User: Which surface of the target, a STAS domain-containing protein from Actinoplanes, does this 67-residue minibinder cover?

Target: MTVPYLPLPAAENEAINVPPPSVTSSGTTALIEIGVRGRWSYELGADVSAGIRQQLVQRPSAMIIDLCELLDAEGTSLALWLATRRACTAIRPPIALALCLPARTMLDRRLRRIDPTRLPRFTTMCEARAAMTKRRKSADLTVRR

Starting binder: MKTRKELIDEVLDKYFKVLFKVSNKFKGSKLSPEEKDELVYKFFSSPLGHDKKFDKLLEKAFRRGRR

Predicted complex (target, then binder):
């Protein structure tokens, strides 16, 4: 039996502490940041996909999707992140994509199982920003050569 | 003639609409979460079929809209 100290998944499903659903975007074409907040639903997913599409047409160099305020107890948003990754790799030049989400969530576990190394994941936006800046610089040097 | 941004947006719109169609088919299914994950991964990672057509459409959009 795991130690009772481990947070219970049911506590994360409590509606009392769930922020209102929202999608925000910020940043520049060098690095776009999309924030997703609230309880996952089909309606929120439609808003998120529209926001992602609006940014992808600008062809940013990198994009971070911040999921730290997303309540997705079952990890049902998985398909959207995989689809976003596919779009980013298919656009030319390819867009560097990363997710920011808490460790040990159901979504994190499902992503690790199905795509362990292809979609970068971080637990803080600070780490995500640092990694995306480094990655862009390395890719620029490689492409020029 | 459509701009490069308009062509890319049209392709992405179709792509994300496919995502929602697939998601809707899973809502009423008896599939386990693991089975759903495998189908989603296979669908969006396949180099054949729908994924191959998507890549080609984006490539065309970039070429036509380069100017």
């Amino acid at each position: 039996m795991t130690v009772p100290y481990l947070p219970l998944p049911a506590a994360e499903n409590e509606a009392i502490n769930v922020p209102p659903p929202s999608v925000t975007s910020s940043g520049t074409t060098a690095l776009i940041e999309i924030g997703v907040r609230g309880r996952w639903s089909y309606e929120l997913g439609a808003d998120v996909s529209a926001g992602i599409r609006q940014q992808l047409v600008q062809r940013p160099s990198a994009m971070i999707i911040d999921l730290c305020e997303l309540l997705d107890a079952e990890g049902t948003s998985l398909a959207l992140w995989l689809a976003t990754r596919r779009a980013c790799t298919a656009i030319r030049p390819p867009i560097a994509l990363a997710l920011c989400l808490p460790a040990r969530t159901m979504l994190d576990r499902r992503l690790r199982r199905i795509d362990p190394t292809r979609l970068p994941r971080f637990t803080t936006m600070c780490e995500a920003r640092a990694a995306m800046t480094k990655r862009r610089k390395s890719a620029d040097l490689t492409v020029r050569r | 003639m459509k701009t490069r941004k308009e062509l890319i947006d049209e392709v992405l719109d179709k792509y994300f609409k496919v995502l929602f169609k697939v998601s809707n088919k899973f809502k009423g299914s008896k599939l386990s979460p693991e089975e759903k994950d495998e189908l989603v991964y296979k669908f969006f990672s396949s180099p054949l079929g729908h994924d191959k057509k998507f890549d080609k459409l984006l490539e065309k959009a970039f070429r036509r809209g380069r100017r």

Expert: It covers a mostly helical face, where the target's nonpolar Leu56, Ala79, Leu80 and Ala83 are accompanied by charged Arg53, Arg86, Arg110 and Arg113. All three binder helices take part. Every structure and outcome here comes from computational prediction, with nothing measured in a lab. Each round makes substitutions in the best binder so far, the incumbent, and is compared with it.

User: What does F62Q do?

Expert: It is predicted to improve binding and is carried forward. In helix 3, binder Phe62 rests against target Arg59, Ile91 and Arg92. Glutamine gives up Arg59, keeps the others and hydrogen-bonds to the Arg92 backbone. A polar amide probably suits this target loop better than a ring.

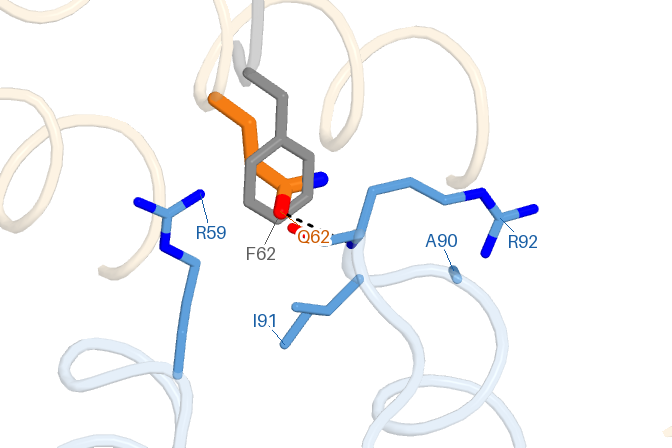
F62Q is shown near target Arg59, Ile91 and Arg92, with the old side chain gray, the new one orange and target residues blue. Each close-up shows one of several predicted models, with close polar atoms joined by dashes; a bond that most other predictions lack is treated as absent in the text.

User: How about K5M+Q62W?

Expert: The pair comes out behind in the prediction. Binder Lys5, in helix 1, touches target Val57 and hydrogen-bonds to Gln58, while binder Gln62 bonds to the target's Arg92 backbone. The variant cannot be placed reliably. Losing those polar contacts may matter, but neither substitution is isolated.

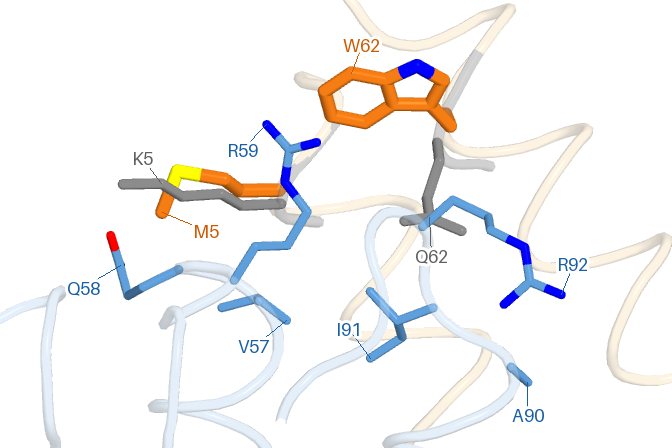
K5M+Q62W is shown with target Val57, Gln58, Ile91 and Arg92.

User: And R4V+N24E?

Expert: The modelled interaction gets much weaker. In helix 1, binder Arg4 lies against target Arg59 despite their shared charge, and binder Asn24 only grazes target Tyr42. Removing a repulsion might seem helpful, yet no dependable bound arrangement emerges. The old contacts don't explain so large a loss.

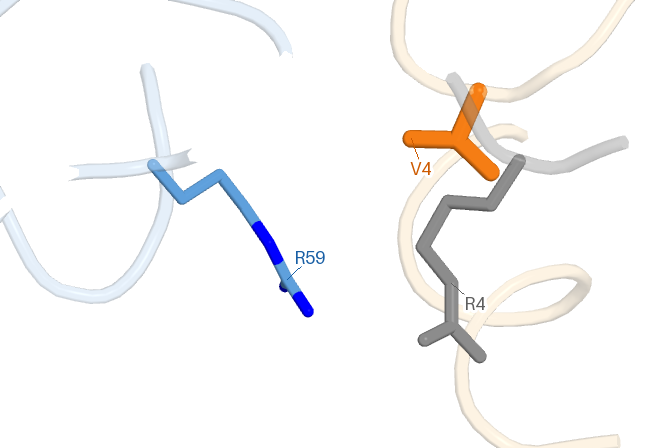
R4V is shown beside target Arg59, with the variant laid onto the earlier design's pose.

User: What happens with D13K?

Expert: Predicted binding is essentially unchanged, so the incumbent stays. Binder Asp13, in helix 1, forms a salt bridge with target Arg53. Lysine still touches that arginine but brings a like charge close. The bridge appears dispensable here, perhaps because binder Asp9 also pairs with the same arginine.

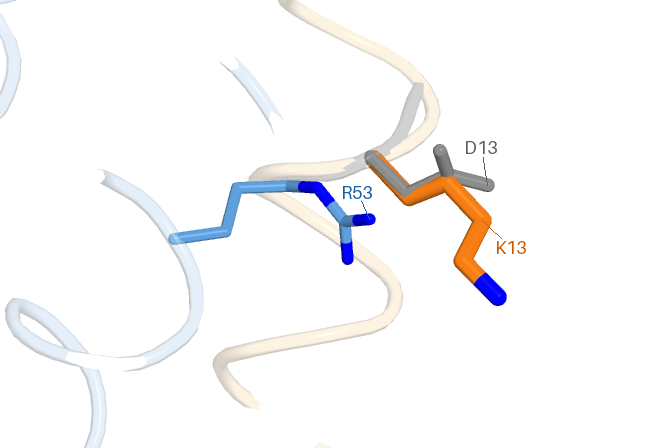
D13K is shown next to target Arg53.

User: What about K5I+Y15V?

Expert: This is predicted to impair binding severely. Binder Lys5 meets target Val57 and Gln58, and binder Tyr15, also in helix 1, lies against target Ala83 and Arg86. The new contacts are unknown because the variant's placement is uncertain. Isoleucine cannot make lysine's hydrogen bond and valine lacks tyrosine's reach, so either could contribute.

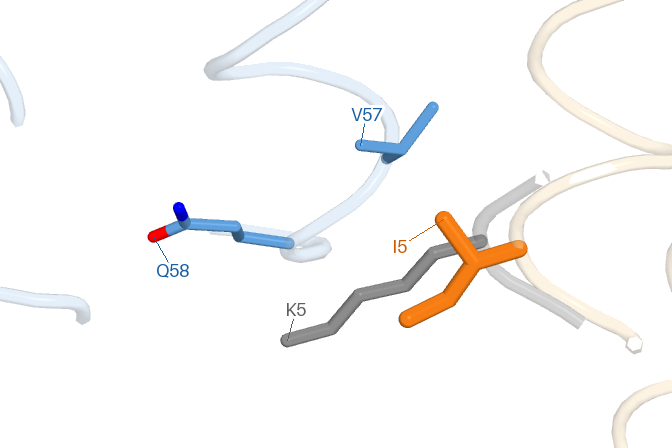
K5I is shown with target Val57 and Gln58.

User: How does L12W+D55E fare?

Expert: It comes out far behind in the prediction. Binder Leu12, in helix 1, sits against target Arg53 and Leu56, while binder Asp55, in helix 3, forms a salt bridge with target Arg86. No trustworthy complex results. Glutamate preserves the charge, making tryptophan's bulk a plausible cause, though the pair leaves that unsettled.

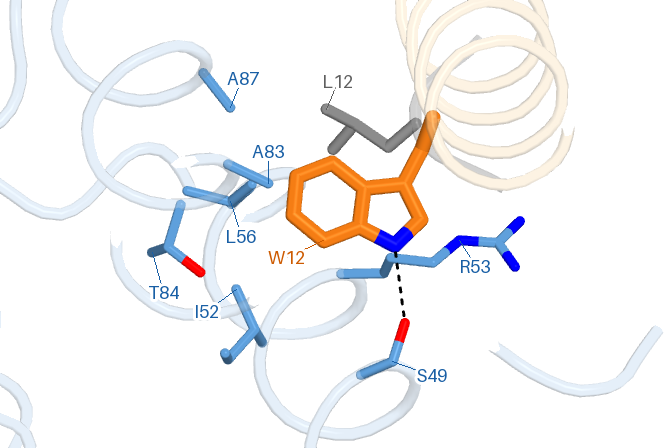
L12W is shown among target residues including Ile52, Arg53, Leu56 and Ala83.

User: And L12A+L19I?

Expert: The modelled interaction becomes far weaker. Binder Leu12 contacts target Arg53 and Leu56, and binder Leu19, further along helix 1, contacts target Ala79 and Leu80. The variant has no reliable placement. Both a larger and a smaller residue at binder position 12 accompany large losses, suggesting that leucine fits closely, although neither is tested alone.

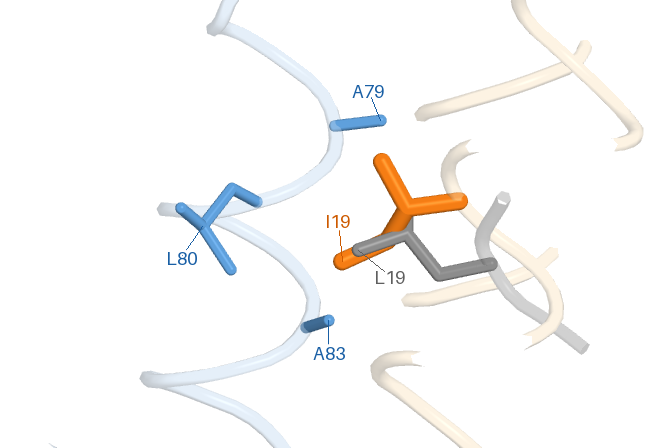
L19I is shown with target Ala79, Leu80 and Ala83.

User: What does F44I+D55I give?

Expert: The prediction is about level, and the incumbent stays. Binder Phe44, in helix 2, touches target Ala83 and makes a backbone hydrogen bond to Arg86; isoleucine keeps only the Ala83 contact. Binder Ile55 trades aspartate's salt bridge with target Arg86 for packing against Ala90. That new nonpolar contact may offset the lost polar ones.

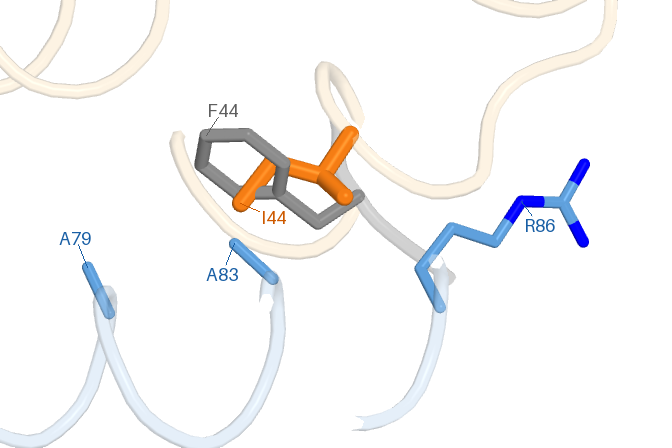
F44I is shown with target Ala79, Ala83 and Arg86.

User: How about L19A+D51S?

Expert: It comes out far ahead in the prediction and becomes the incumbent. Binder Leu19 rests on target Ala79 and Leu80, whereas alanine only brushes Ala79 and Ala83. Binder position 51, in helix 3, scarcely reaches target Arg86 before or after. The gains appear elsewhere: binder Phe16 now meets target Ile52, and binder Ser46 makes a backbone hydrogen bond to target Arg86. Smaller side chains may let the binder settle more snugly, but neither substitution can take sole credit.

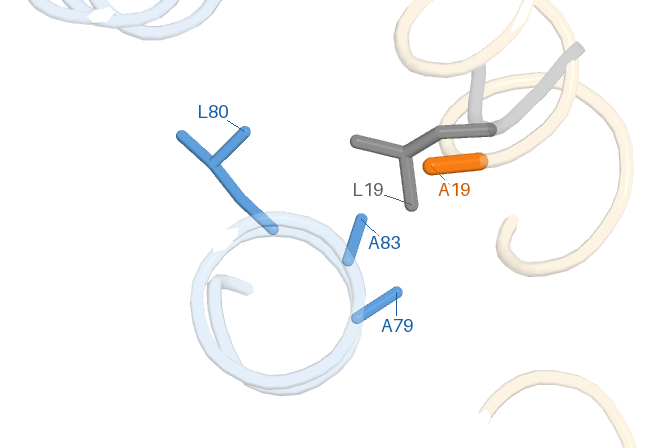
L19A is shown with target Ala79, Leu80 and Ala83.

User: What follows from F44L+S46P?

Expert: The modelled interaction gets weaker. Binder Phe44 now covers target Ala79, Leu82 and Ala83 and makes a backbone bond to Arg86, while leucine retains only Ala79. In the adjoining binder loop, Pro46 touches target Arg86 but loses serine's backbone bond. Binder Ser51 gains a hydrogen bond to that arginine, apparently too little to compensate.

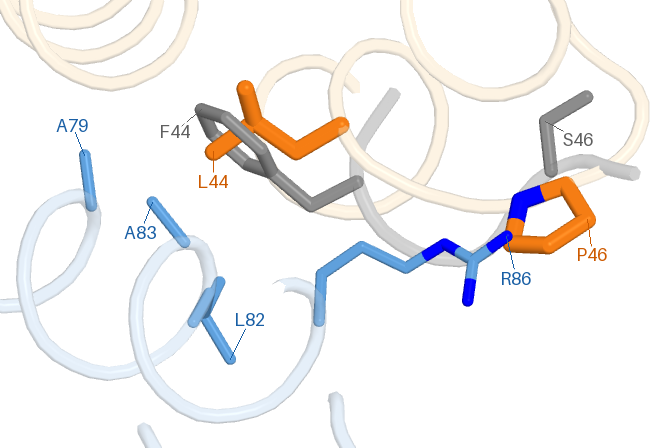
F44L+S46P is shown with target Ala79, Leu82, Ala83 and Arg86.

User: And D9E?

Expert: It is predicted to impair binding greatly. Binder Asp9, in helix 1, forms a salt bridge with target Arg53. Glutamate keeps it and adds packing against target Arg53 and Val57, and binder Phe16 gains target Leu56. However, binder Lys5 loses contact with target Val57, as does binder Phe54 with target Arg86. The longer side chain may shift the binder, though these changes hardly account for the size of the drop.

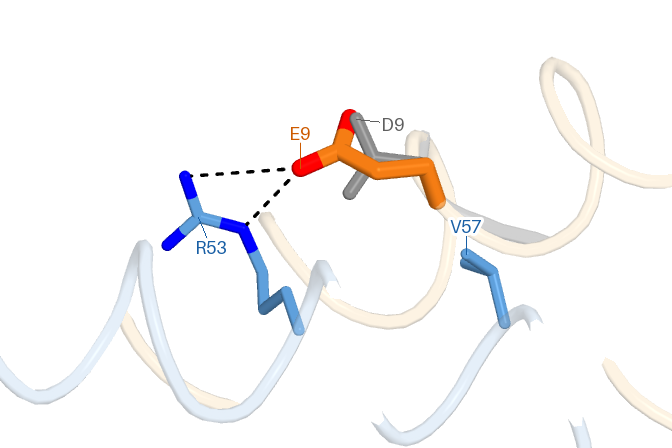
D9E is shown with target Arg53 and Val57.

User: What about S45F?

Expert: This one falls behind in the prediction. Binder Ser45, in helix 2, makes a backbone hydrogen bond to target Arg86; phenylalanine instead lies against target Leu82, Arg85 and Arg86. Binder Phe54 gains target Ala90, but binder Ser46 loses its bond to target Arg86 and binder Asp37 stops packing against target Arg110. The added bulk seems a poor exchange for those backbone bonds.

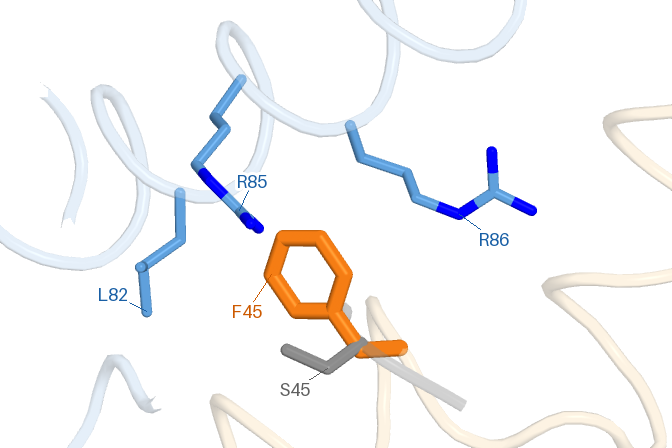
S45F is shown with target Leu82, Arg85 and Arg86.

User: How does D55S do?

Expert: The modelled interaction weakens. The salt bridge from binder Asp55 to target Arg86 becomes a hydrogen bond. Binder Phe44 and Ser46 lose their backbone bonds to that arginine, although binder Ser51 bonds to it and binder Phe16 and Phe54 gain packing. Isoleucine was tolerated here alongside F44I in an earlier incumbent, so the cost may reflect rearrangement around the arginine more than a strict need for charge.

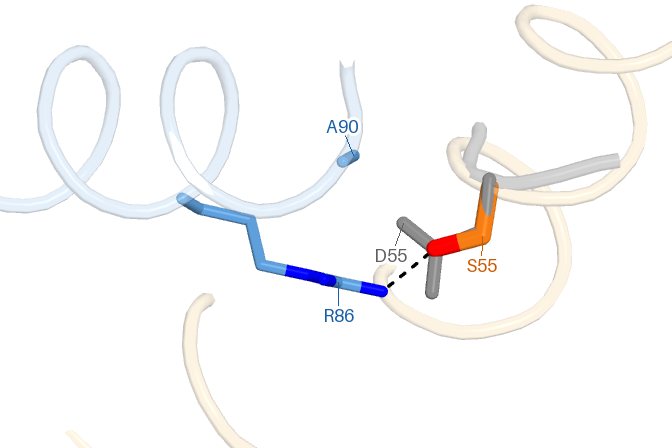
D55S is shown with target Arg86 and Ala90.

User: And P33Q+L58I?

Expert: The pair is predicted to improve binding, and both substitutions are kept. In helix 2, binder Pro33 hardly reaches target Arg110, whereas glutamine lies against it. In helix 3, binder Ile58 keeps leucine's contacts with target Ala90 and Ile91. Binder Phe54 and Gln62 also gain packing against target Ala90 and Arg92, respectively. Either site could supply the benefit.

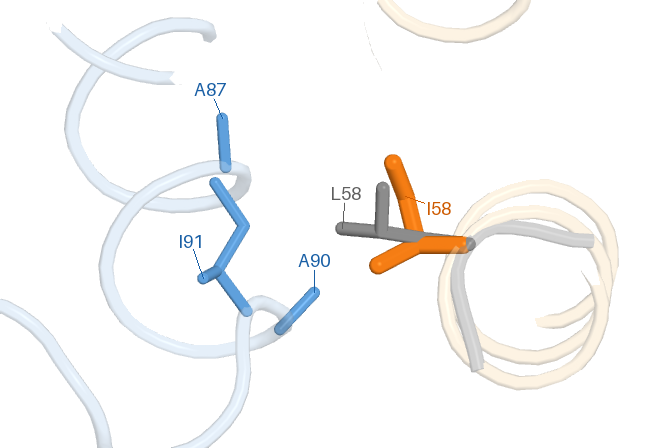
L58I is shown with target Ala87, Ala90 and Ile91.

User: What does D13K+F44L do?

Expert: It comes out behind in the prediction. Binder Lys13 replaces the salt bridge to target Arg53 with a like-charge contact, and binder Leu44 keeps target Ala79 but loses Leu82, Ala83 and Arg86. Binder Ser46 loses its backbone bond too, while binder Asp37 gains target Ile114 but loses its Arg113 bridge and Arg110 packing. Since D13K alone was neutral earlier, F44L is the likelier cause.

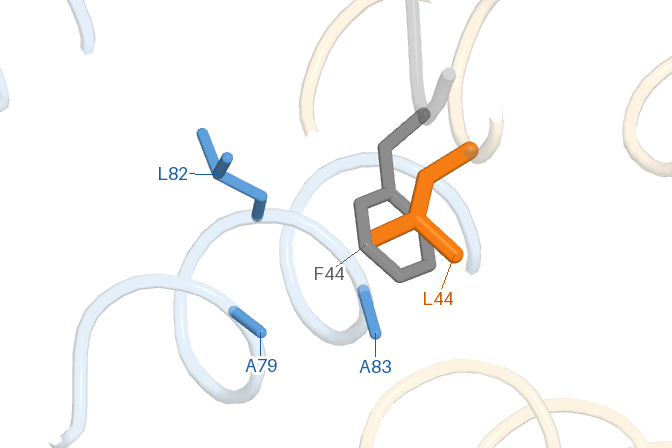
F44L is shown with target Ala79, Leu82 and Ala83.

User: How about D9E+F16V?

Expert: The modelled interaction gets much weaker. Binder Asp9 pairs with target Arg53, and binder Phe16, in helix 1, nestles among target Ser49, Ile52, Arg53, Leu56, Leu80, Ala83 and Thr84. The variant cannot be positioned with confidence. Valine probably underfills that pocket, but D9E alone already brings a large loss, so valine's share is unknown.

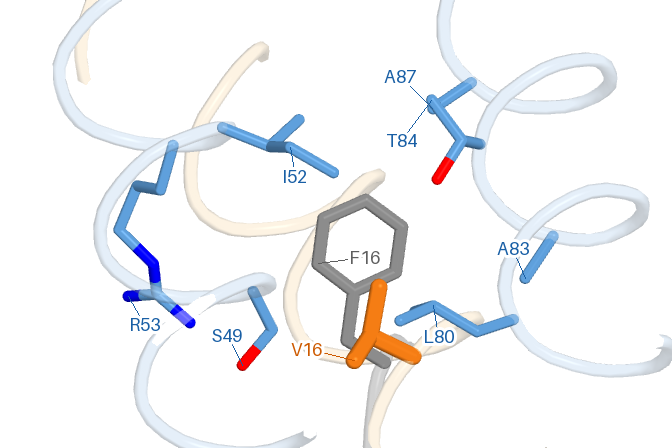
F16V is shown among target residues including Ser49, Ile52, Leu80 and Ala83.

User: Which design is best overall?

Expert: The incumbent carrying L19A+P33Q+D51S+L58I+F62Q, which comes out far ahead of the start in the prediction and has a confidently modelled interface.

Final binder: MKTRKELIDEVLDKYFKVAFKVSNKFKGSKLSQEEKDELVYKFFSSPLGHSKKFDKLIEKAQRRGRR

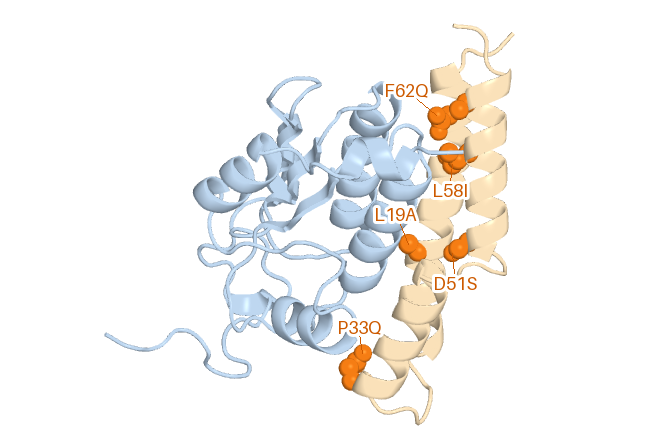
The whole final complex is shown with the target pale blue, the binder pale orange and the side chains that differ from the start as orange spheres.

User: What does this target want from a binder?

Expert: The predictions favor a nonpolar core of binder Leu12, Tyr15, Phe16 and Phe44 over the target's helices, with binder Phe54 and Ile58 near target Ala90. The evidence for these comes from contacts and paired substitutions. Small residues at binder positions 19 and 51 are favored together, as is Gln33 with Ile58.

Around that core, they favor polar partners: binder Asp9 for target Arg53, binder Asp55 and the backbone around Ser46 for target Arg86, and binder Gln62 for the target's Arg92 backbone. Binder Asp37 pairs with target Arg110 and Arg113, though it is never varied, while the charge at binder position 13 seems to matter little.

In the binder, the predictions argue against glutamate at 9, phenylalanine at 45, serine at 55 and probably leucine at 44. Less directly, they discourage resizing Leu12, shrinking Tyr15 or Phe16, replacing Lys5, and the pair R4V+N24E.